# Substitutions in a minibinder against an Amycolatopsis DUF6892 protein

The target is a DUF6892 domain-containing protein from Amycolatopsis.

Target sequence: MFRDFNFKLLVIDKLMYQDKLIQPRFQIAEVLHAKGATGDLWEYLDEQDLLYTVLDEARQYFTDLEFTPDQLAAVDELITDGGLDIYHQCSPFWDGEDDLFDITSLDDLALLPNLRVIHDIAGSIMAVPGAEDTLKARGIAVE

Starting binder sequence: MTLEELKAAAAEAMEELSPEERALVEEAANRQREQGLSETDVQIWMKIYLKEMFGLEVPGYVRR

The predicted pose of the binder on its target:
């Protein structure tokens, strides 16, 4: 369905964390504790060299997540922002200093029939080659 | 750094914020506590959050 995992994360953020239309929400700390992580998660992840990765538990969960047509139709706006909840669900201590969540394709815009505006605070959408022409062709405003 | 030193550093950085901005930070931190982060983890998370949202540097952790 989605071709770009990092674009899918924006849709998940909108539906699960902003609008709360998908429940129960995924919470990485609960998942790690249920798998036996104890103590401070920062140290747990640092010891495994996982601090700057998308954790497998989150990657698996969000990759497998599917949307109904009604859910996709409910996405009328997207926000890009370095502080989105979805990023910390994927990587709890992500610091914004790498390209872990960079978007490389806007092909998945075709899946969002009612998207009319993107608030591109992080500049992630406009950094994709050809973004301006793609958004114009689809009638999507960038703010 | 100790937990108390992390807390003090965050509190000092938060003096640059309006009361409304501080309330947003505290609400966000409480959401992290509710999902099970230890207080140490919350303070590390807050350092990141303050930098990303407000450009505030909190001493005590070395970025990679």
């Amino acid at each position: 369905m989605f071709r770009d995992f990092n674009f899918k994360l924006l849709v998940i953020d909108k539906l699960m964390y902003q609008d709360k239309l998908i429940q129960p929400r995924f919470q990485i700390a609960e998942v790690l504790h249920a798998k036996g992580a104890t103590g401070d998660l920062w140290e747990y992840l640092d010891e495994q060299d996982l601090l700057y990765t998308v954790l497998d538990e989150a990657r698996q969960y969000f990759t497998d997540l599917e949307f109904t047509p009604d859910q996709l139709a409910a996405v009328d706006e997207l926000i890009t922002d370095g502080g989105l909840d979805i990023y910390h669900q994927c990587s709890p201590f992500w610091d914004g200093e790498d390209d872990l969540f960079d978007i490389t394709s806007l092909d998945d815009l075709a899946l969002l029939p009612n998207l009319r505006v993107i608030h591109d605070i992080a500049g992630s959408i406009m950094a994709v080659p050809g973004a301006e022409d793609t958004l114009k062709a689809r009638g999507i405003a960038v703010e | 750094m100790t937990l108390e030193e992390l807390k003090a550093a965050a509190a000092e950085a938060m003096e640059e914020l309006s009361p409304e901005e501080r309330a947003l930070v505290e609400e966000a931190a409480n959401r992290q506590r509710e999902q099970g982060l230890s207080e140490t983890d919350v303070q590390i998370w807050m350092k990141i959050y303050l930098k990303e949202m407000f450009g505030l540097e909190v001493p005590g952790y070395v970025r990679r």

All structures and binding outcomes here are computed by a model that scores the interface, and none is measured.

## R64F

The binder's C-terminal Arg64 rests against target Tyr52 and forms salt bridges with Asp95 and Asp98. What happens if it becomes phenylalanine?

The modelled interaction gets much weaker, and the starting sequence remains the working design. The mutant cannot be placed reliably on the target, probably because a neutral ring cannot replace the charge pairing with two aspartates.

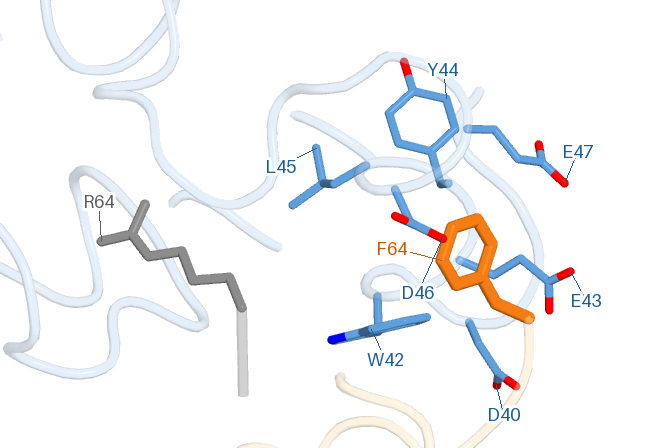
R64F, overlaid on the earlier design's pose, with the old side chain gray, the new one orange and target residues, including Asp40, Trp42 and Asp46, blue. Here and below, any dashes link polar atoms that lie close in one sampled model; the description keeps to bonds found in a majority of the models.

## I44V+M53L

In binder helix 3, Ile44 lies against target Trp42 and Phe93, while Met53 grazes target Asp81 and Gly83. How do valine and leucine compare?

The pair is predicted to be harmful and is dropped. No dependable binding geometry emerges. Valine may cover the two rings less fully, but its effect cannot be separated from the leucine's.

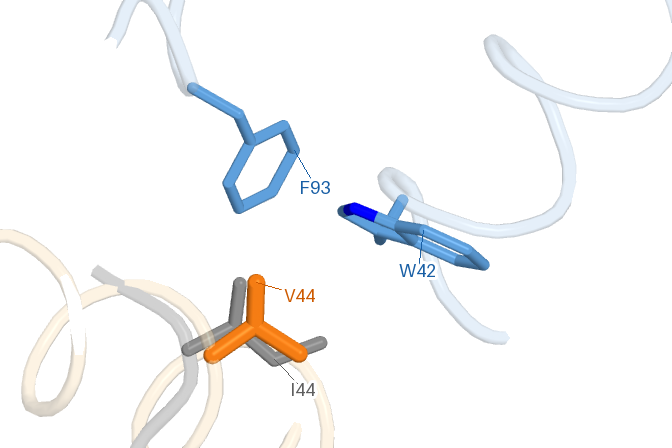
I44V beside target Trp42 and Phe93.

## Q35L

Gln35, in binder helix 2, sits against target Gln27 and Ala29. What does leucine do here?

This mutant is inferior by the score, so glutamine stays. Leu35 meets target Gln89 instead, and binder Glu52 gains contact with target Asp95. A purely hydrocarbon side chain may be a poor match for this largely polar patch.

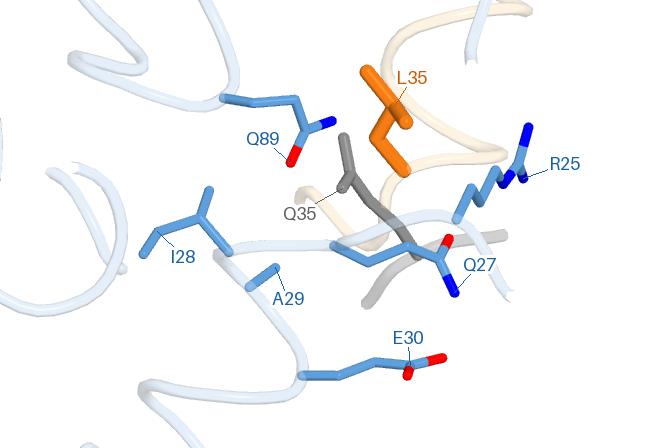
Q35L among target Arg25, Gln27, Ala29 and Gln89.

## Q35N

Asparagine keeps the amide of binder Gln35 on a side chain one carbon shorter. How does it fare where glutamine touches target Gln27 and Ala29?

The substitution is expected to enhance affinity and enters the working design. Asn35 exchanges those contacts for a hydrogen bond to target Arg25. The shorter reach seems to put the amide where the arginine can donate to it.

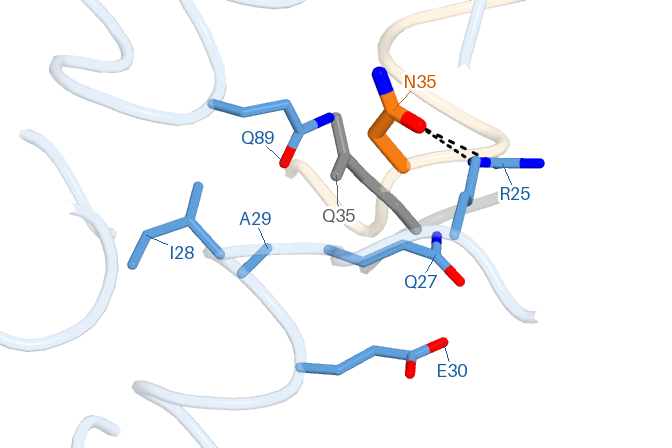
Q35N with target Arg25, Gln27, Ala29 and Gln89.

## N35L+D41E

Binder Asn35 now bonds to target Arg25. In binder helix 3, Asp41 touches target Asp40, Leu41 and Phe93 and, despite the like charge nearby, hydrogen-bonds to the backbone of target Leu41 and Trp42. What follows from leucine at 35 and glutamate at 41?

Predicted affinity falls sharply, and neither substitution is kept. The model finds no convincing placement. Leucine cannot make the bond to Arg25, and glutamate may overshoot the backbone site, so both could contribute.

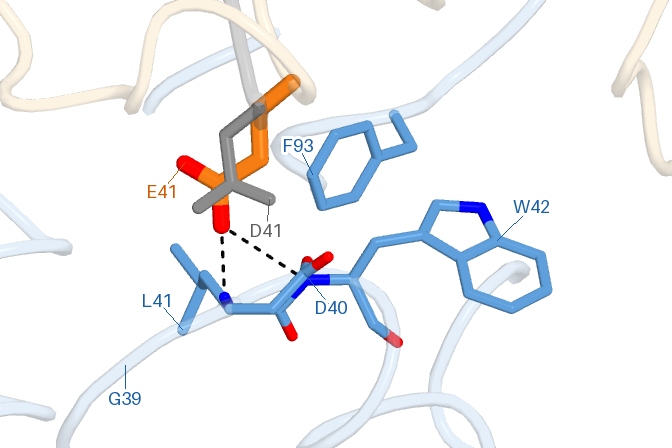
D41E near target Asp40, Leu41, Trp42 and Phe93.

## N35A+E52D

Binder Glu52, in helix 3, touches target Asp95 and lies near the similarly charged Glu97. What if it shortens to aspartate while binder Asn35, the partner of target Arg25, becomes alanine?

The modelled interaction gets weaker, and the working design stands. Ala35 only brushes target Gln27, Ala29 and Glu30, and binder Asp52 scarcely reaches target Gly82, Trp94 and Asp95. The likely cost is losing a hydrogen bond and some packing while leaving a negative charge near an acidic loop.

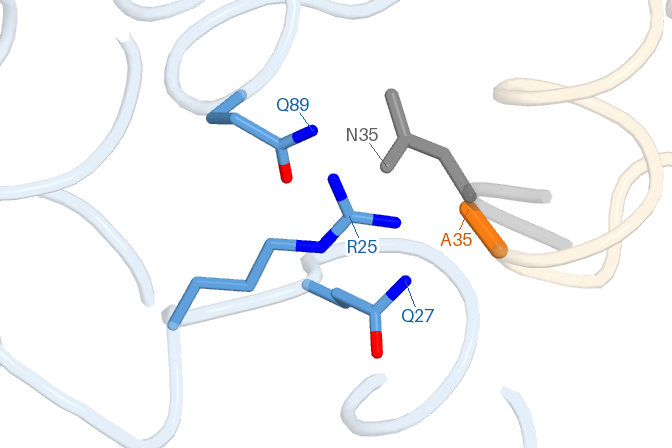
N35A with target Arg25, Gln27 and Gln89.

## K47M

Lys47, in binder helix 3, has no lasting contact with the target. Does a change to methionine matter?

It is predicted to be harmful, and lysine is retained. Met47 has no steady partner either, although binder Tyr61 gains a hydrogen bond and binder Arg63 a salt bridge, both to target Asp95. These contacts do not explain the result; one possibility is reduced long-range attraction to an acidic target.

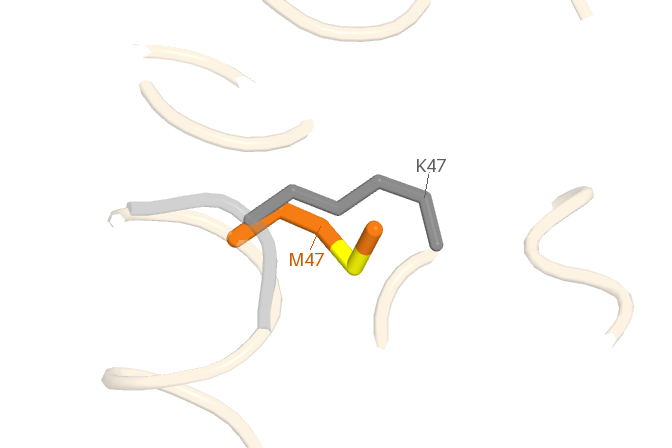
K47M, with no target residue close enough to be drawn.

## R31Y+R64V

Arg31, in binder helix 2, forms a salt bridge with target Asp85, while binder Arg64 pairs with target Asp95 and Asp98 and touches Tyr52. How do tyrosine and valine serve in their places?

Together they are expected to reduce affinity, so both arginines stay. Tyr31 hydrogen-bonds to target Arg25 and Asp85, but Val64 merely skims target Tyr52. Binder Asn35 gains a hydrogen bond to target Gln89, and binder Arg63 a salt bridge to target Asp95. These additions apparently fall short of replacing the original charge pairs.

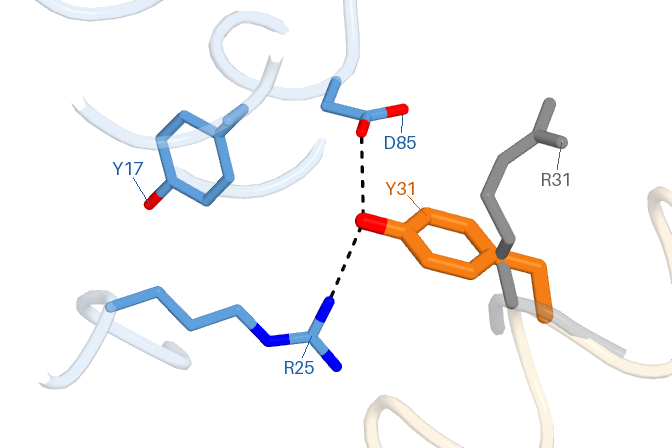
R31Y beside target Tyr17, Arg25 and Asp85.

## Q32Y

Gln32, in binder helix 2, makes only glancing contact with target Asp85. What comes of a larger, aromatic tyrosine?

By the score, the mutant is inferior and is set aside. Tyr32 does settle against target His88, so the contacts offer no clear reason. An added contact need not improve the interface as a whole.

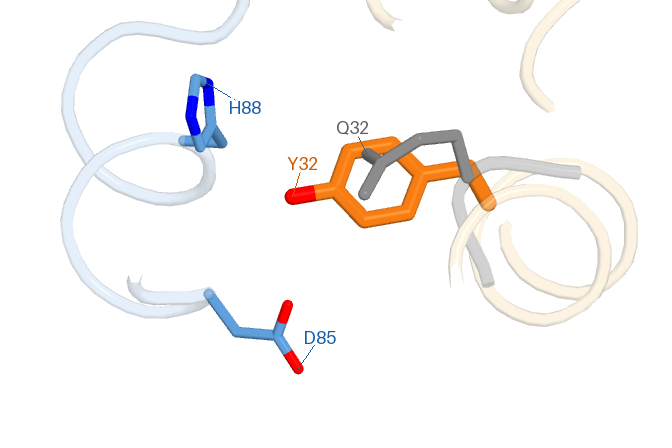
Q32Y next to target Asp85 and His88.

## W45F

Trp45, in binder helix 3, leans on target His88. How does the smaller ring of phenylalanine compare?

The substitution is predicted to be harmless but brings no clear gain, so the working design keeps tryptophan. Phe45 leans on the same histidine, suggesting that a single ring is enough for this contact.

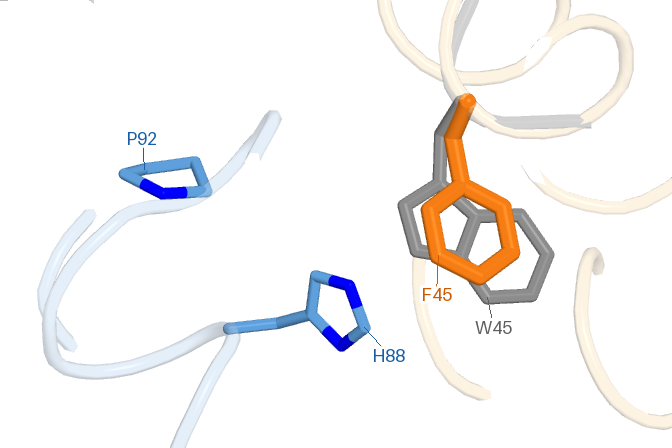
W45F with target His88 and Pro92.

## R31K+N35Y

Binder Arg31 pairs with target Asp85, and binder Asn35 bonds to target Arg25. What is the effect of lysine and tyrosine at these positions?

The modelled interaction is about as strong as before, and the pair is not adopted. Lys31 preserves the salt bridge. Tyr35 spreads across target Tyr17, Arg25, Gln27 and Asp85, hydrogen-bonding to the last. This looks like another way of supplying a positive charge and a polar group that reaches the same patch.

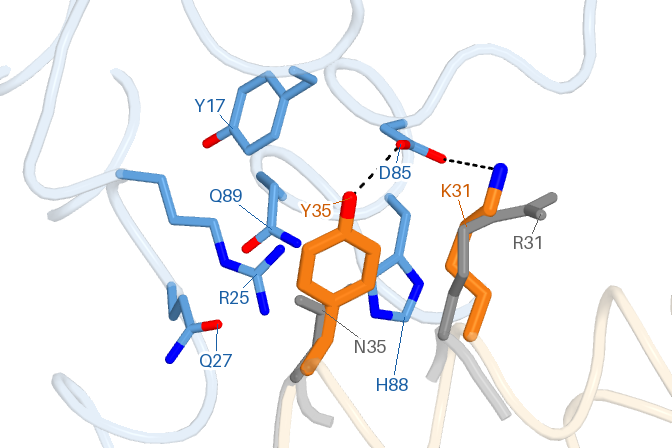
N35Y and R31K among target Tyr17, Arg25, Gln27 and Asp85.

## L37W+S38R

In the loop before binder helix 3, Leu37 lightly touches target Ala29 and Phe93, and Ser38 hydrogen-bonds to target Asp40. What happens with tryptophan and arginine here?

The combination is predicted to be very harmful and is discarded. No trustworthy bound arrangement is found. Although arginine could in principle pair with Asp40, two bulky side chains may crowd a loop that approaches the target closely.

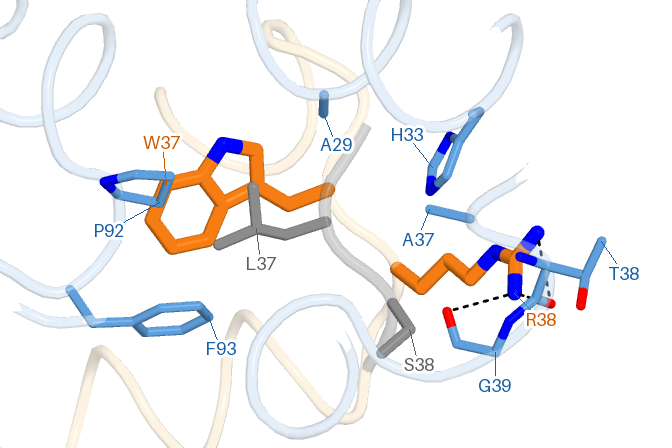
S38R and L37W near target Ala29, His33, Gly39 and Phe93.

## N35T

Threonine is small and polar, like binder Asn35, but branches next to the backbone. How does it do in place of the amide that bonds to target Arg25?

It is expected to reduce affinity, so asparagine remains. Thr35 makes only faint contact with target Gln27, Ala29, Glu30 and Gln89, though binder Trp45 gains a hydrogen bond to target His88. Polarity alone seems insufficient when the side chain does not reach Arg25.

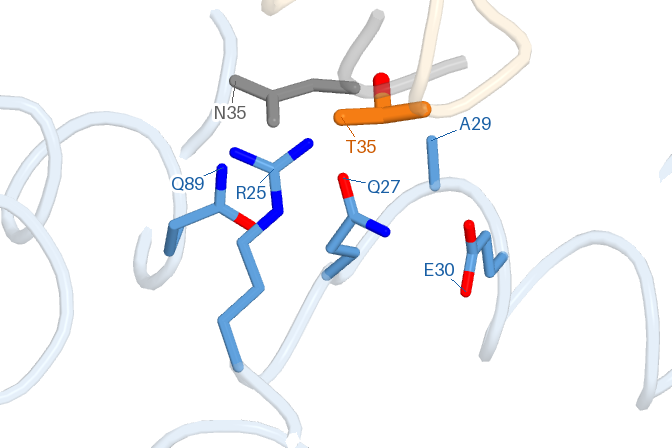
N35T with target Arg25, Gln27, Ala29, Glu30 and Gln89.

## R64M

Binder Arg64 lies against target Tyr52 and bridges to Asp95 and Asp98. What does methionine, also long and flexible but uncharged, do there?

The mutant is far inferior by the score, and arginine stays. Met64 keeps just a trace of contact with Tyr52 and has no salt bridges. Taken with the phenylalanine and valine mutants, this points to positive charge as the important property at 64.

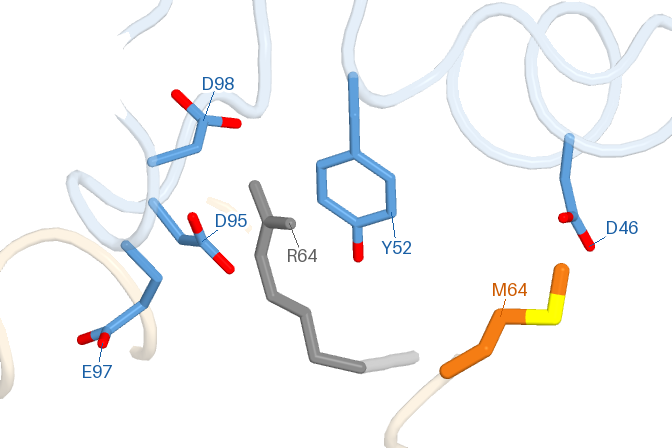
R64M beside target Tyr52, Asp95 and Asp98.

## E52M

Binder Glu52 sits against target Asp95 and close to Glu97. What does methionine do at this position?

The modelled interaction gets stronger, and E52M joins Q35N in the working design. Met52 nestles against target Gly82 and Trp94, and binder Trp45 gains contact with target Phe93. The benefit probably combines relief of charge repulsion with new nonpolar packing, neither of which aspartate offers.

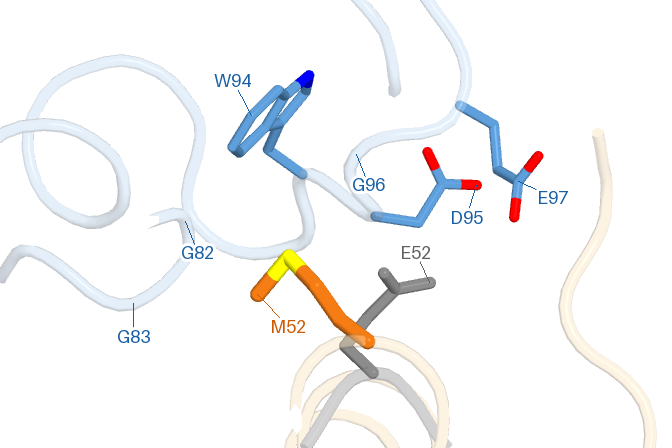
E52M among target Gly82, Trp94, Asp95 and Glu97.

## I44Y+M53K

Binder Ile44 contacts target Trp42 and Phe93, and binder Met53 now rests on target Gly83. How does the design respond to tyrosine at 44 and lysine at 53?

The pair is expected to reduce affinity greatly and is not carried forward. Tyr44 still touches both rings and Lys53 forms a salt bridge with target Asp81, but binder Trp45 loses target Phe93. The bulkier tyrosine may disturb the fit, or lysine may be costly to bury; this mutant cannot distinguish the two.

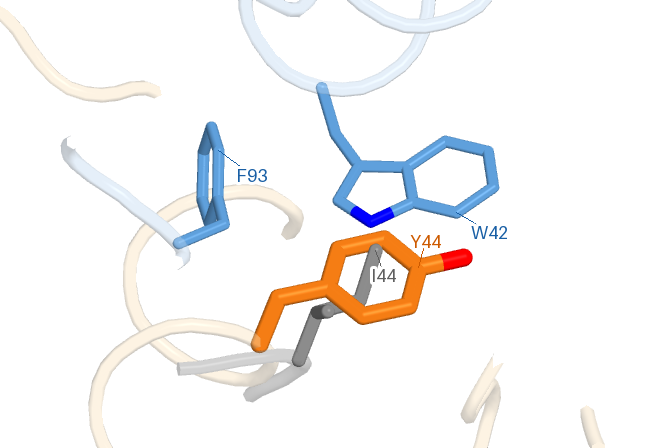
I44Y against target Trp42 and Phe93.

## W45F+V62P

Binder Trp45 touches target His88 and Phe93, while Val62, in the binder's tail, lies on target Trp42. What do phenylalanine and proline do together?

They are predicted to be helpful, and both enter the working design. Phe45 keeps only His88 and Pro62 stays on Trp42, so the contacts alone do not account for the gain. Proline may stiffen the tail that carries Arg64. W45F alone makes little difference, but that comparison lacks Met52, so the credit cannot go firmly to proline.

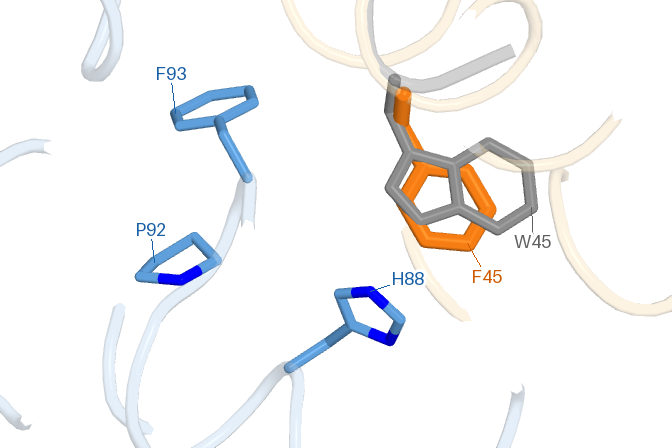
W45F with target His88, Pro92 and Phe93.

## A10V+S38T

Ala10, in binder helix 1, has no persistent target contact, while binder Ser38 hydrogen-bonds to target Asp40. What results from branched side chains, valine and threonine, at these sites?

The modelled interaction becomes far weaker, and neither is kept. The binder's position on the target becomes uncertain. Threonine's extra methyl may crowd the loop, or valine may disturb the binder's own fold.

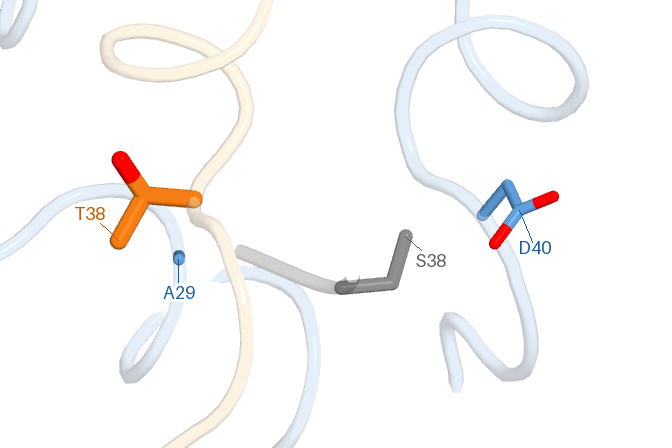
S38T, overlaid on the earlier design's pose, with target Ala29 and Asp40.

## Q35N+W45F+E52M+V62P

The best design overall carries these four substitutions. It is far superior to the start by the score, and its interface is predicted with confidence.

Final binder sequence: MTLEELKAAAAEAMEELSPEERALVEEAANRQRENGLSETDVQIFMKIYLKMMFGLEVPGYPRR

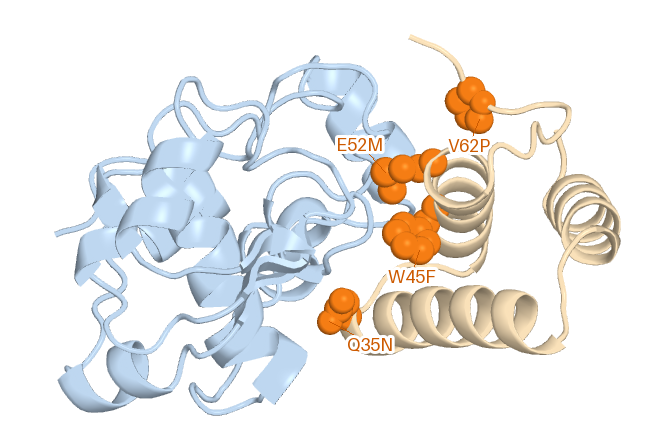
The whole final complex, with the target pale blue, the binder pale orange and side chains that differ from the start as orange spheres.

## What the predictions favor against this target

The predictions favor a nonpolar face on binder helix 3 against the target's aromatic residues. Ile44 covers target Trp42 and Phe93, Ile48 also meets Phe93, and a ring at binder position 45 meets target His88. Binder position 52 does better with methionine, reaching target Gly82 and Trp94, than with an acid. In the tail, Pro62 adds cover for target Trp42.

Around this face, positive side chains suit the target's acids. Binder Arg64, paired with target Asp95 and Asp98, has the clearest support. Arginine or lysine at binder position 31 pairs with target Asp85, and binder Lys51 with target Glu97, though Lys51 is never varied.

Short polar side chains supply the hydrogen bonds: binder Asn35 to target Arg25, binder Ser38 to target Asp40, and binder Asp41 to the backbone of target Leu41 and Trp42.

On the binder, the predictions argue against removing the charge at 64 or 47, placing leucine or threonine at 35, and placing tyrosine at 32. They also suggest caution about enlarging residues 37, 38 and 41 or resizing Ile44, although that evidence comes only from paired substitutions.